# Side-chain replacements in a nanobody against citrate lyase ACP

The target was the citrate lyase acyl carrier protein (ACP) from Bacillota: MIGTAGKENKQDCLVRVEIKKEGGIEVSLKSSVGKLFGNQMKRAAAEAADELEVMHAYIEIIDDGSFDYAIKARTKTAIKRAGRGQN

The starting binder was a 120-residue nanobody: QVQLVETGGGLVQAGGSLRLSCAASGNIFGIKVMGWFRQAPGKQRELVAAILSSGRIYYADSVKGRFTISRDNTKGSVYLQMNSLKPEDTAVYYCAAEQTSRSGDNDLYWGRGTQVTVSS

Predicted structure:
Amino acid sequence: MIGTAGKENKQDCLVRVEIKKEGGIEVSLKSSVGKLFGNQMKRAAAEAADELEVMHAYIEIIDDGSFDYAIKARTKTAIKRAGRGQN
Amino acid sequence: QVQLVETGGGLVQAGGSLRLSCAASGNIFGIKVMGWFRQAPGKQRELVAAILSSGRIYYADSVKGRFTISRDNTKGSVYLQMNSLKPEDTAVYYCAAEQTSRSGDNDLYWGRGTQVTVSS
């Protein structure tokens, strides 16, 4: 179950979510500002999963300075899209 | 290589103000963000404020409304205006810059830091 949201350039972020059955939340981040903001961005992605009650997912993020607000919004959208085939 | 030099630290009474400056020199092309971190004795270094090359600004919750970050992109300089200082703001303040290469690899640079001491 995979969903995506956003763009990897123009100060946006591209988020891809694969929902898993186990392993908790794992975040992979590549960002133009990742050394300074990486932990904050990863936390924002994990918060998005927590707020949607997703316990296990692999979250990939390619960011071009979108900031933590966009990370959270895009991650939520990607999670919702990953769930479209679930019943 | 990028070199960062902080100035403007010192001793100030609670309620006072200080303005920190960070001058970047060397190959400053490709700097995507500059910002300020602080580290108090016995604590981890924490992000205080940052400004991205886009002009987007971040502040830690503990300094919102009291601190203002600004940047001169043409000179690679960043400033932190610190108002309504509290003893809890006492720390070494470090300037940092993150630079992106053509390959997408990032380099992180730190200044030596400047001491800010806020007395009650």

The site comprised target loops around Gln11, Ser32–Val33 and Asp64–Phe67, together with neighbouring residues and a helix beginning with Gly34, Lys35, Leu36 and Phe37. The nanobody met it with its three binding loops (CDR1, CDR2 and CDR3) and part of its framework. Numbering is sequential along each chain and follows no antibody scheme.

All structures and binding outcomes here were computed, not measured. Each variant was made from, and compared with, the parent sequence, meaning the best design up to that point.

## 1. T100K

T100K was likely a wash for binding. In CDR3, Thr100 had hydrogen-bonded to the backbone of target Ser32, whereas lysine found no lasting partner. That bond appeared dispensable, but the parent sequence was kept.

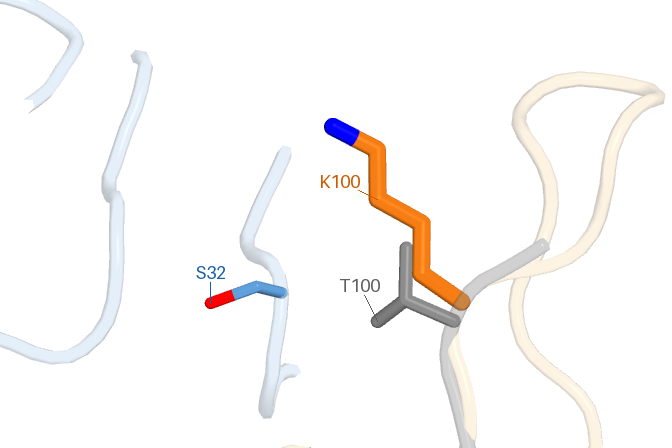
T100K beside target Ser32, with the old side chain in gray, the new one in orange and the target in blue. These views use one predicted model apiece and draw its polar contacts as dashes; the text goes by what most predictions agree on, which may be fewer bonds.

## 2. A96S and S103G

Predicted affinity following A96S and S103G, both in CDR3, turned out about the same. Ala96 had rested against target Leu36, which the more polar serine only grazed. Position 103 had no regular contact as serine or glycine. Neither replacement was retained.

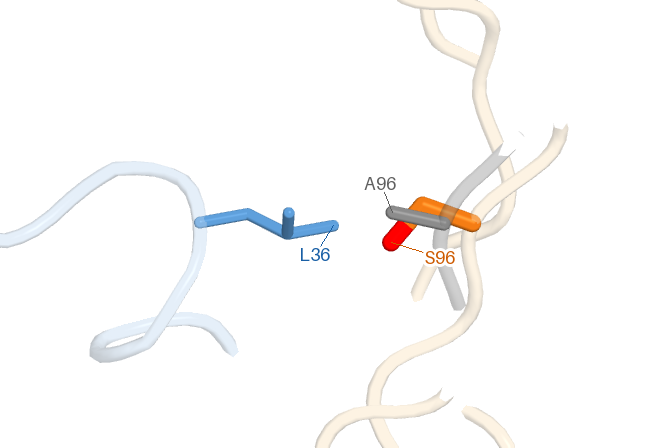
A96S with target Leu36.

## 3. S53V

There was reason to expect that S53V made binding neither stronger nor weaker. Neither serine nor valine at this CDR2 position engaged the target consistently, so the added hydrophobic surface presumably had nothing to cover. Binder Ala96 lost touch with target Leu36 at no evident cost, and Ser53 stayed.

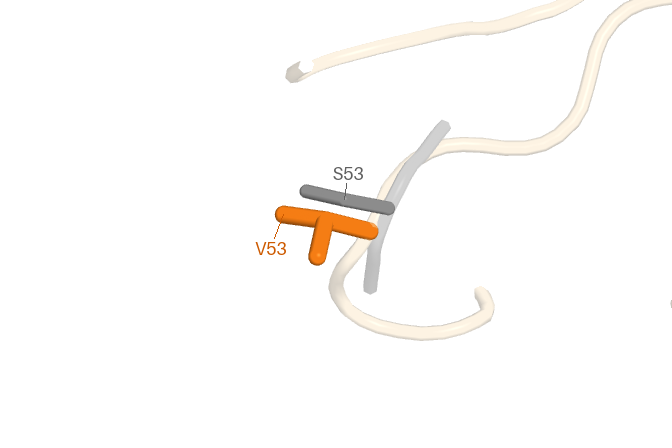
S53V, with no target residue near enough to be drawn.

## 4. V33Y and L52F

Setting V33Y and L52F against the parent sequence, the predicted advantage went to the parent. Binder Val33, in CDR1, had nestled against target Val33 and Phe37, while Leu52, in CDR2, lay against target Gly65 and Phe67. The variant could not be placed reliably on the target. Two aromatic rings may have overfilled this space, though neither could be blamed individually.

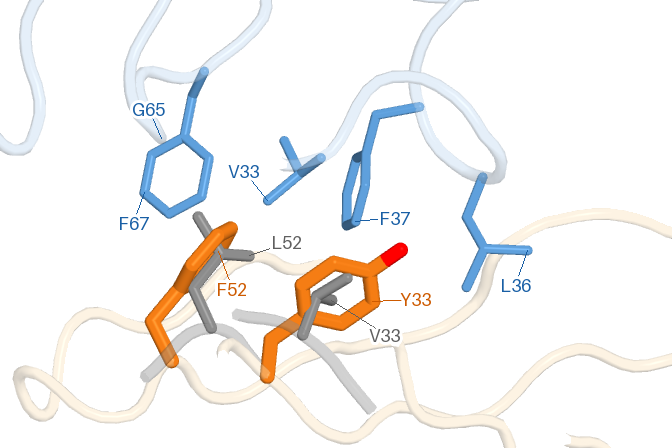
V33Y and L52F with target Val33, Leu36, Phe37, Gly65 and Phe67.

## 5. E98I and N106F

E98I with N106F was likely a setback, and yielded no trustworthy model of the complex. In CDR3, Glu98 had hydrogen-bonded to the backbone of target Gly34, Lys35 and Leu36, and Asn106 to that of Ser31 and Ser32. The first turn of a helix exposes backbone NH groups, which suit a carboxylate well. Isoleucine and phenylalanine side chains cannot form these bonds, a plausible reason for the decline.

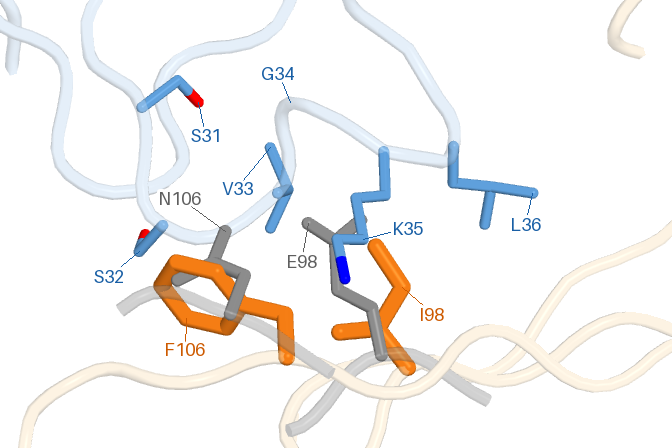
E98I and N106F along target Ser31 to Leu36.

## 6. S54Y

Computed affinity following S54Y was essentially unchanged. Serine and tyrosine at this CDR2 position both touched target Gln11, and the larger ring gained no further partner. The position seemed tolerant of size, and the serine was kept.

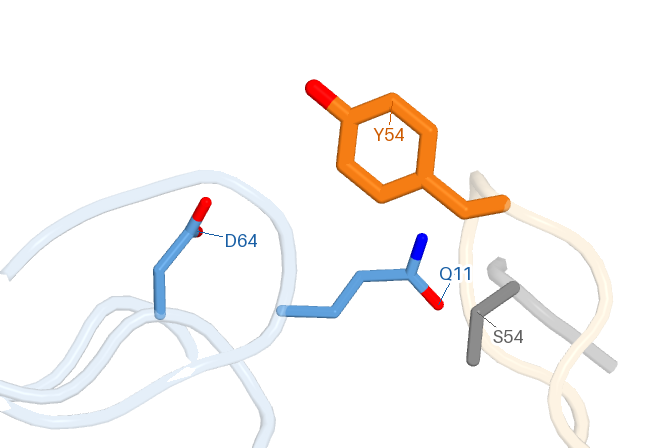
S54Y near target Gln11 and Asp64.

## 7. S103T and L108W

S103T and L108W together were expected to weaken binding, and the modelled binding mode became uncertain. In CDR3, Ser103 had made no persistent contact, but Leu108 had leaned on target Lys35 and Leu36. Crowding by the bulky tryptophan was the more natural explanation, although it was not tested alone.

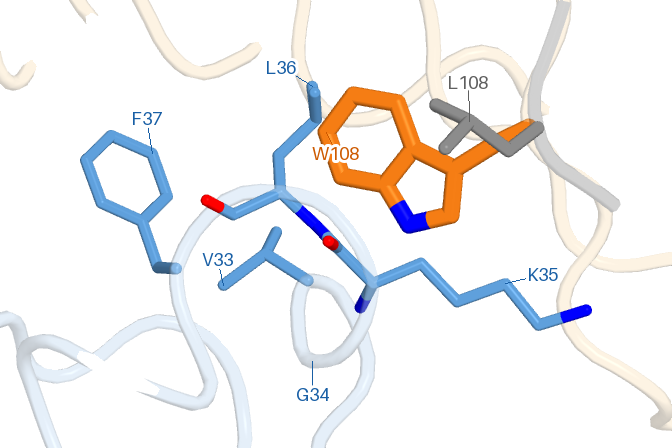
L108W, laid onto the parent's pose, with target Val33 to Phe37.

## 8. I57V and A96P

The predicted contest between the I57V and A96P variant and its parent was a tie. In CDR2, Ile57 had only brushed target Phe67, and valine made no sustained contact. Pro96 preserved alanine's contact with target Leu36. Binder Val33 lost its contact with target Phe37, and binder Asn106 its backbone hydrogen bond to target Lys35, without apparent penalty. The parent sequence stood.

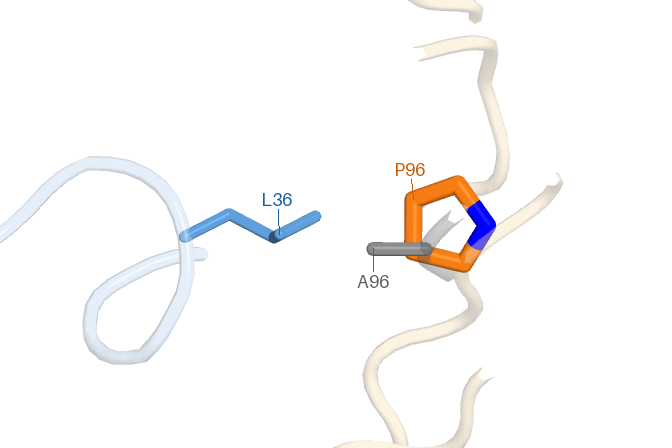
A96P with target Leu36.

## 9. Y58L

Y58L was likely an improvement. Tyr58, in CDR2, had contacted target Phe67, whereas leucine reached both Phe67 and Phe37. A branched aliphatic side chain probably fitted against the two rings better than a rigid tyrosine could. This variant became the parent sequence.

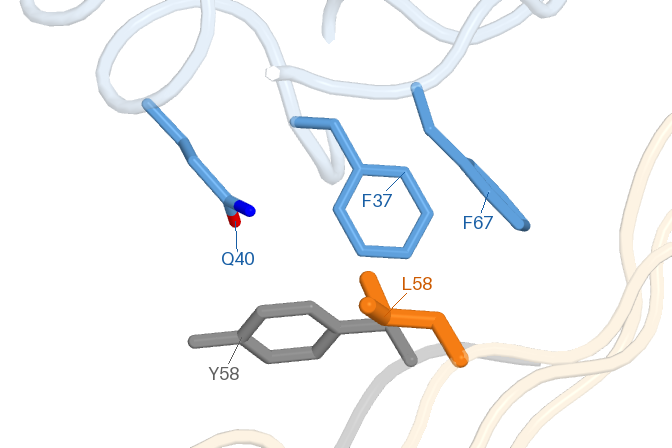
Y58L with target Phe37, Gln40 and Phe67.

## 10. E98F and T100V

Predicted affinity following E98F and T100V turned out far lower, with no dependable placement of the nanobody. Thr100 had been touching target Ser32, and Glu98 bonding to the backbone at the start of the target helix. Since position 100 had already tolerated lysine, losing the glutamate was the likelier cause.

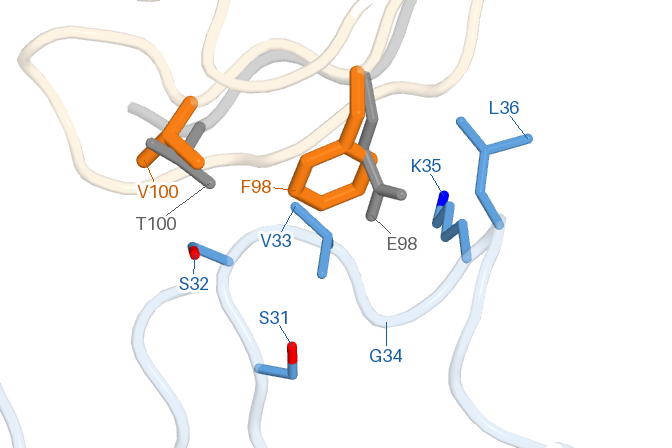
E98F and T100V, laid onto the parent's pose, with target Ser31 to Leu36.

## 11. L52N and I57Q

There was reason to expect that L52N and I57Q made binding stronger. Asn52 kept leucine's contact with target Phe67 and turned a simple contact with Gly65 into a hydrogen bond to its backbone. Ile57 had been disengaged, but Gln57 bonded through its own backbone to target Tyr69.

Elsewhere, binder Lys32 gained a salt bridge with target Asp64, binder Val33 reached target Phe67, and the nanobody's framework Phe37 met the target's Phe37. This suggested closer seating overall, though the credit could not be divided. Both replacements were carried forward.

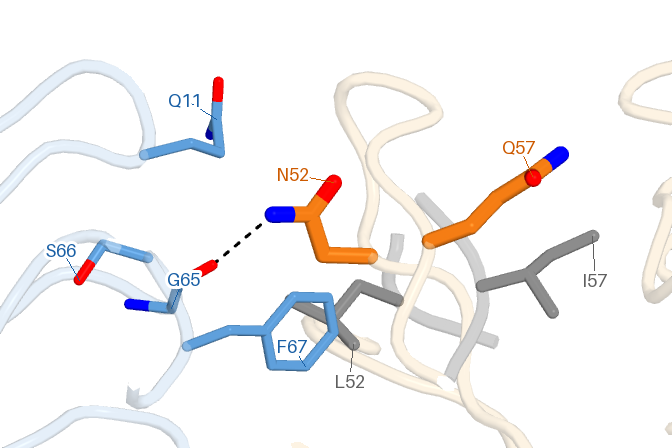
L52N and I57Q with target Gln11, Gly65, Ser66 and Phe67.

## 12. V33F and E98R

Against the parent sequence, V33F with E98R was at a large predicted disadvantage and gave no convincing complex. Binder Val33 had sat among target Val33, Phe37 and Phe67, probably with little room for a ring. Arginine put a positive charge where glutamate had accepted hydrogen bonds from the target helix. Either change could have been disruptive.

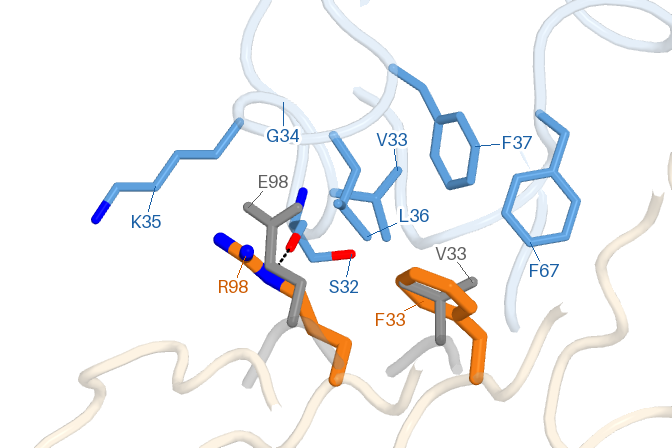
E98R and V33F with target Ser32 to Phe37, and Phe67.

## 13. Q57T and L108D

Q57T with L108D was likely a step backward. Thr57 retained the backbone hydrogen bond to target Tyr69, and Asp108 still touched target Lys35 and Leu36. Binder Glu98 gained contact with Leu36, while binder Asn106 stopped resting against Lys35. Aspartate formed no salt bridge with that lysine, so placing a charge beside the hydrophobic Leu36 may have carried an uncompensated cost.

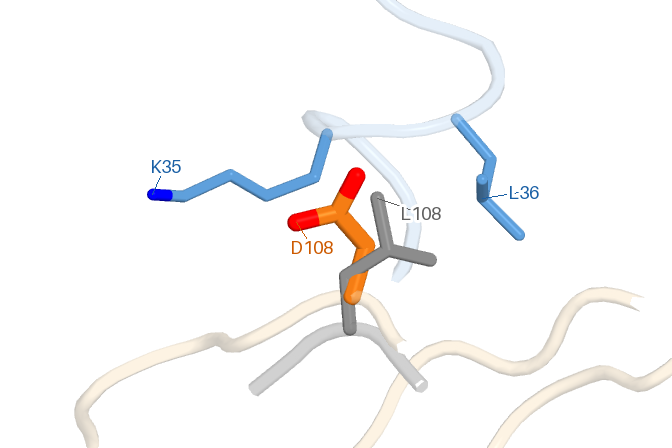
L108D with target Lys35 and Leu36.

## 14. Q57T and T100K

Modelled affinity following Q57T and T100K turned out higher. Thr57 again kept the bond to target Tyr69, Lys100 gave up threonine's faint contact with target Ser32, and binder Asn52 gained contact with target Gln11.

These small shifts did not clearly explain the gain. T100K had been neutral in an earlier background, hinting at a contribution from threonine, whose branched side chain favors an extended backbone. The result also pointed to Asp108 as the previous variant's liability. Q57T and T100K both joined the parent sequence.

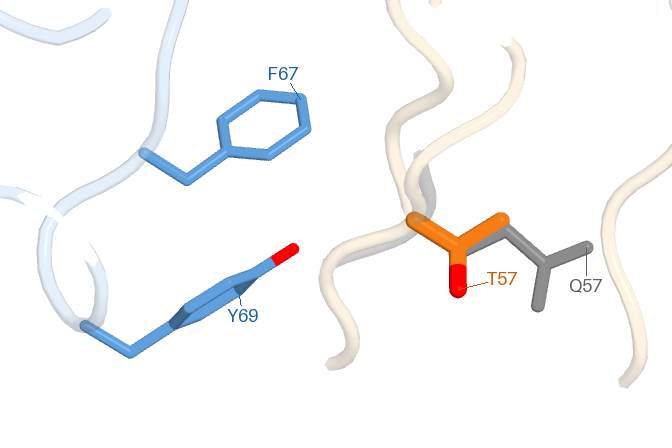
Q57T with target Phe67 and Tyr69.

## 15. A50L

A50L was expected to make binding much weaker. Leucine at this CDR2 position touched target Phe37 and Phe67, just as alanine had. However, binder Val33 and Phe37 both lost target Phe37, and Asn52 lost target Gln11, while binder Arg56 picked up Phe67. The larger side chain apparently acted as a wedge, displacing its neighbours from the target. Ala50 remained.

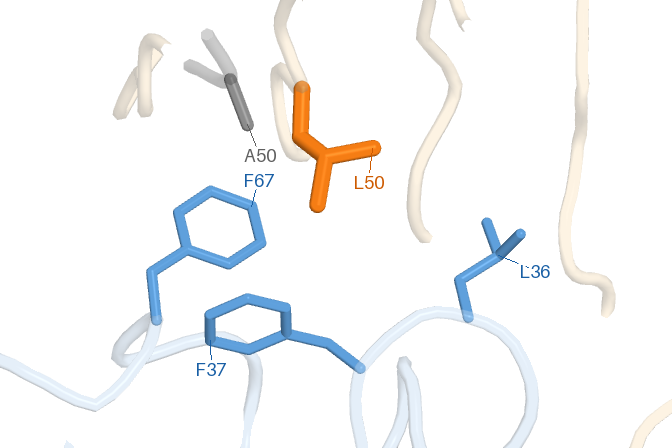
A50L with target Leu36, Phe37 and Phe67.

## 16. V33M and E98Y

Comparing V33M and E98Y with the parent sequence, the prediction favored the parent by a wide margin, and the variant's position on the target was unresolved. Methionine lengthened a side chain that had fitted among target Val33, Phe37 and Phe67, while tyrosine removed the carboxylate from the start of the helix. The two effects could not be separated.

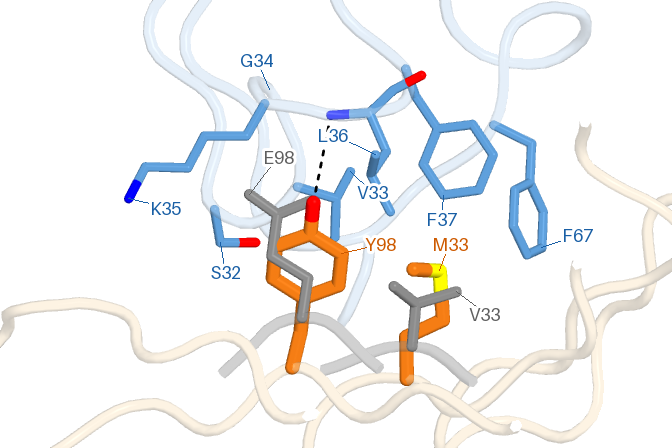
E98Y and V33M with target Ser32 to Phe37, and Phe67.

## 17. N52F

N52F was likely a major setback. Phenylalanine lay against target Val33 and Gly65, giving up asparagine's hydrogen bond to Gly65 and its contacts with Gln11 and Phe67. The salt bridge from binder Lys32 to target Asp64 vanished, as did contacts from binder Val33 to target Phe67 and between the two Phe37 residues.

Binder Arg56 gained a hydrogen bond to the target's Gln11 backbone and a contact with Phe67, evidently too little to compensate. The ring seemed too large here, consistent with variant 4, and Asn52 was kept.

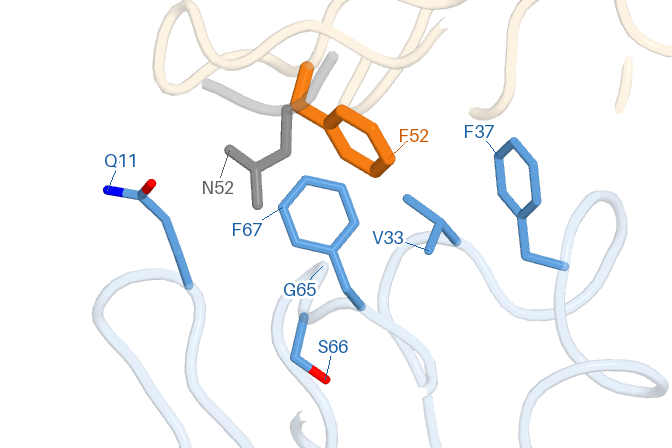
N52F with target Gln11, Val33, Phe37, Gly65, Ser66 and Phe67.

## The resulting design

The best design was variant 14, which differed from the start by L52N, I57T, Y58L and T100K: QVQLVETGGGLVQAGGSLRLSCAASGNIFGIKVMGWFRQAPGKQRELVAAINSSGRTLYADSVKGRFTISRDNTKGSVYLQMNSLKPEDTAVYYCAAEQKSRSGDNDLYWGRGTQVTVSS

It was predicted to bind far better than the starting nanobody, and its interface was modelled with confidence. In that model, binder Ser53 also hydrogen-bonded to target Gln11, and Leu58 reached target Tyr69.

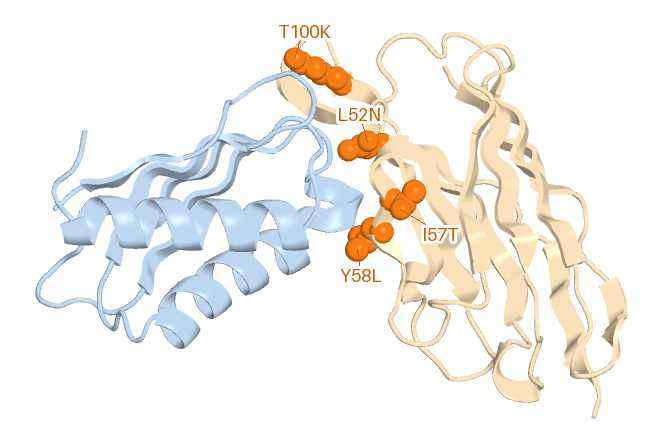
The whole final complex, with the target in pale blue, the binder in pale orange and side chains that differ from the start as orange spheres.

## What this target wants from a binder

The predictions favored compact hydrophobic side chains against the target's Phe37 and Phe67: valine at binder position 33, alanine at 50 and leucine at 58, supported by framework Phe37 and Leu47. Target Leu36 was covered by binder Ala96, Leu108, Trp110 and Phe37.

Around that core, they favored polar groups matched to the target's backbone. Glu98 bonded to the start of the helix, Asn106 to Ser31 and Ser32, and Asn52 to Gly65. Every variant lacking Glu98 fared worse, although each carried a second replacement. Binder Lys32 paired with target Asp64, and position 57 reached target Tyr69 through its own backbone, as either glutamine or threonine. Positions 53, 54, 96, 100 and 103 each tolerated some change.

The clearest thing to avoid was extra bulk in the core, since leucine at 50 and phenylalanine at 52 each sharply lowered predicted binding on their own. Paired replacements also argued, less directly, against giving up Glu98 or Asn106, enlarging Val33, or putting tryptophan or aspartate at 108.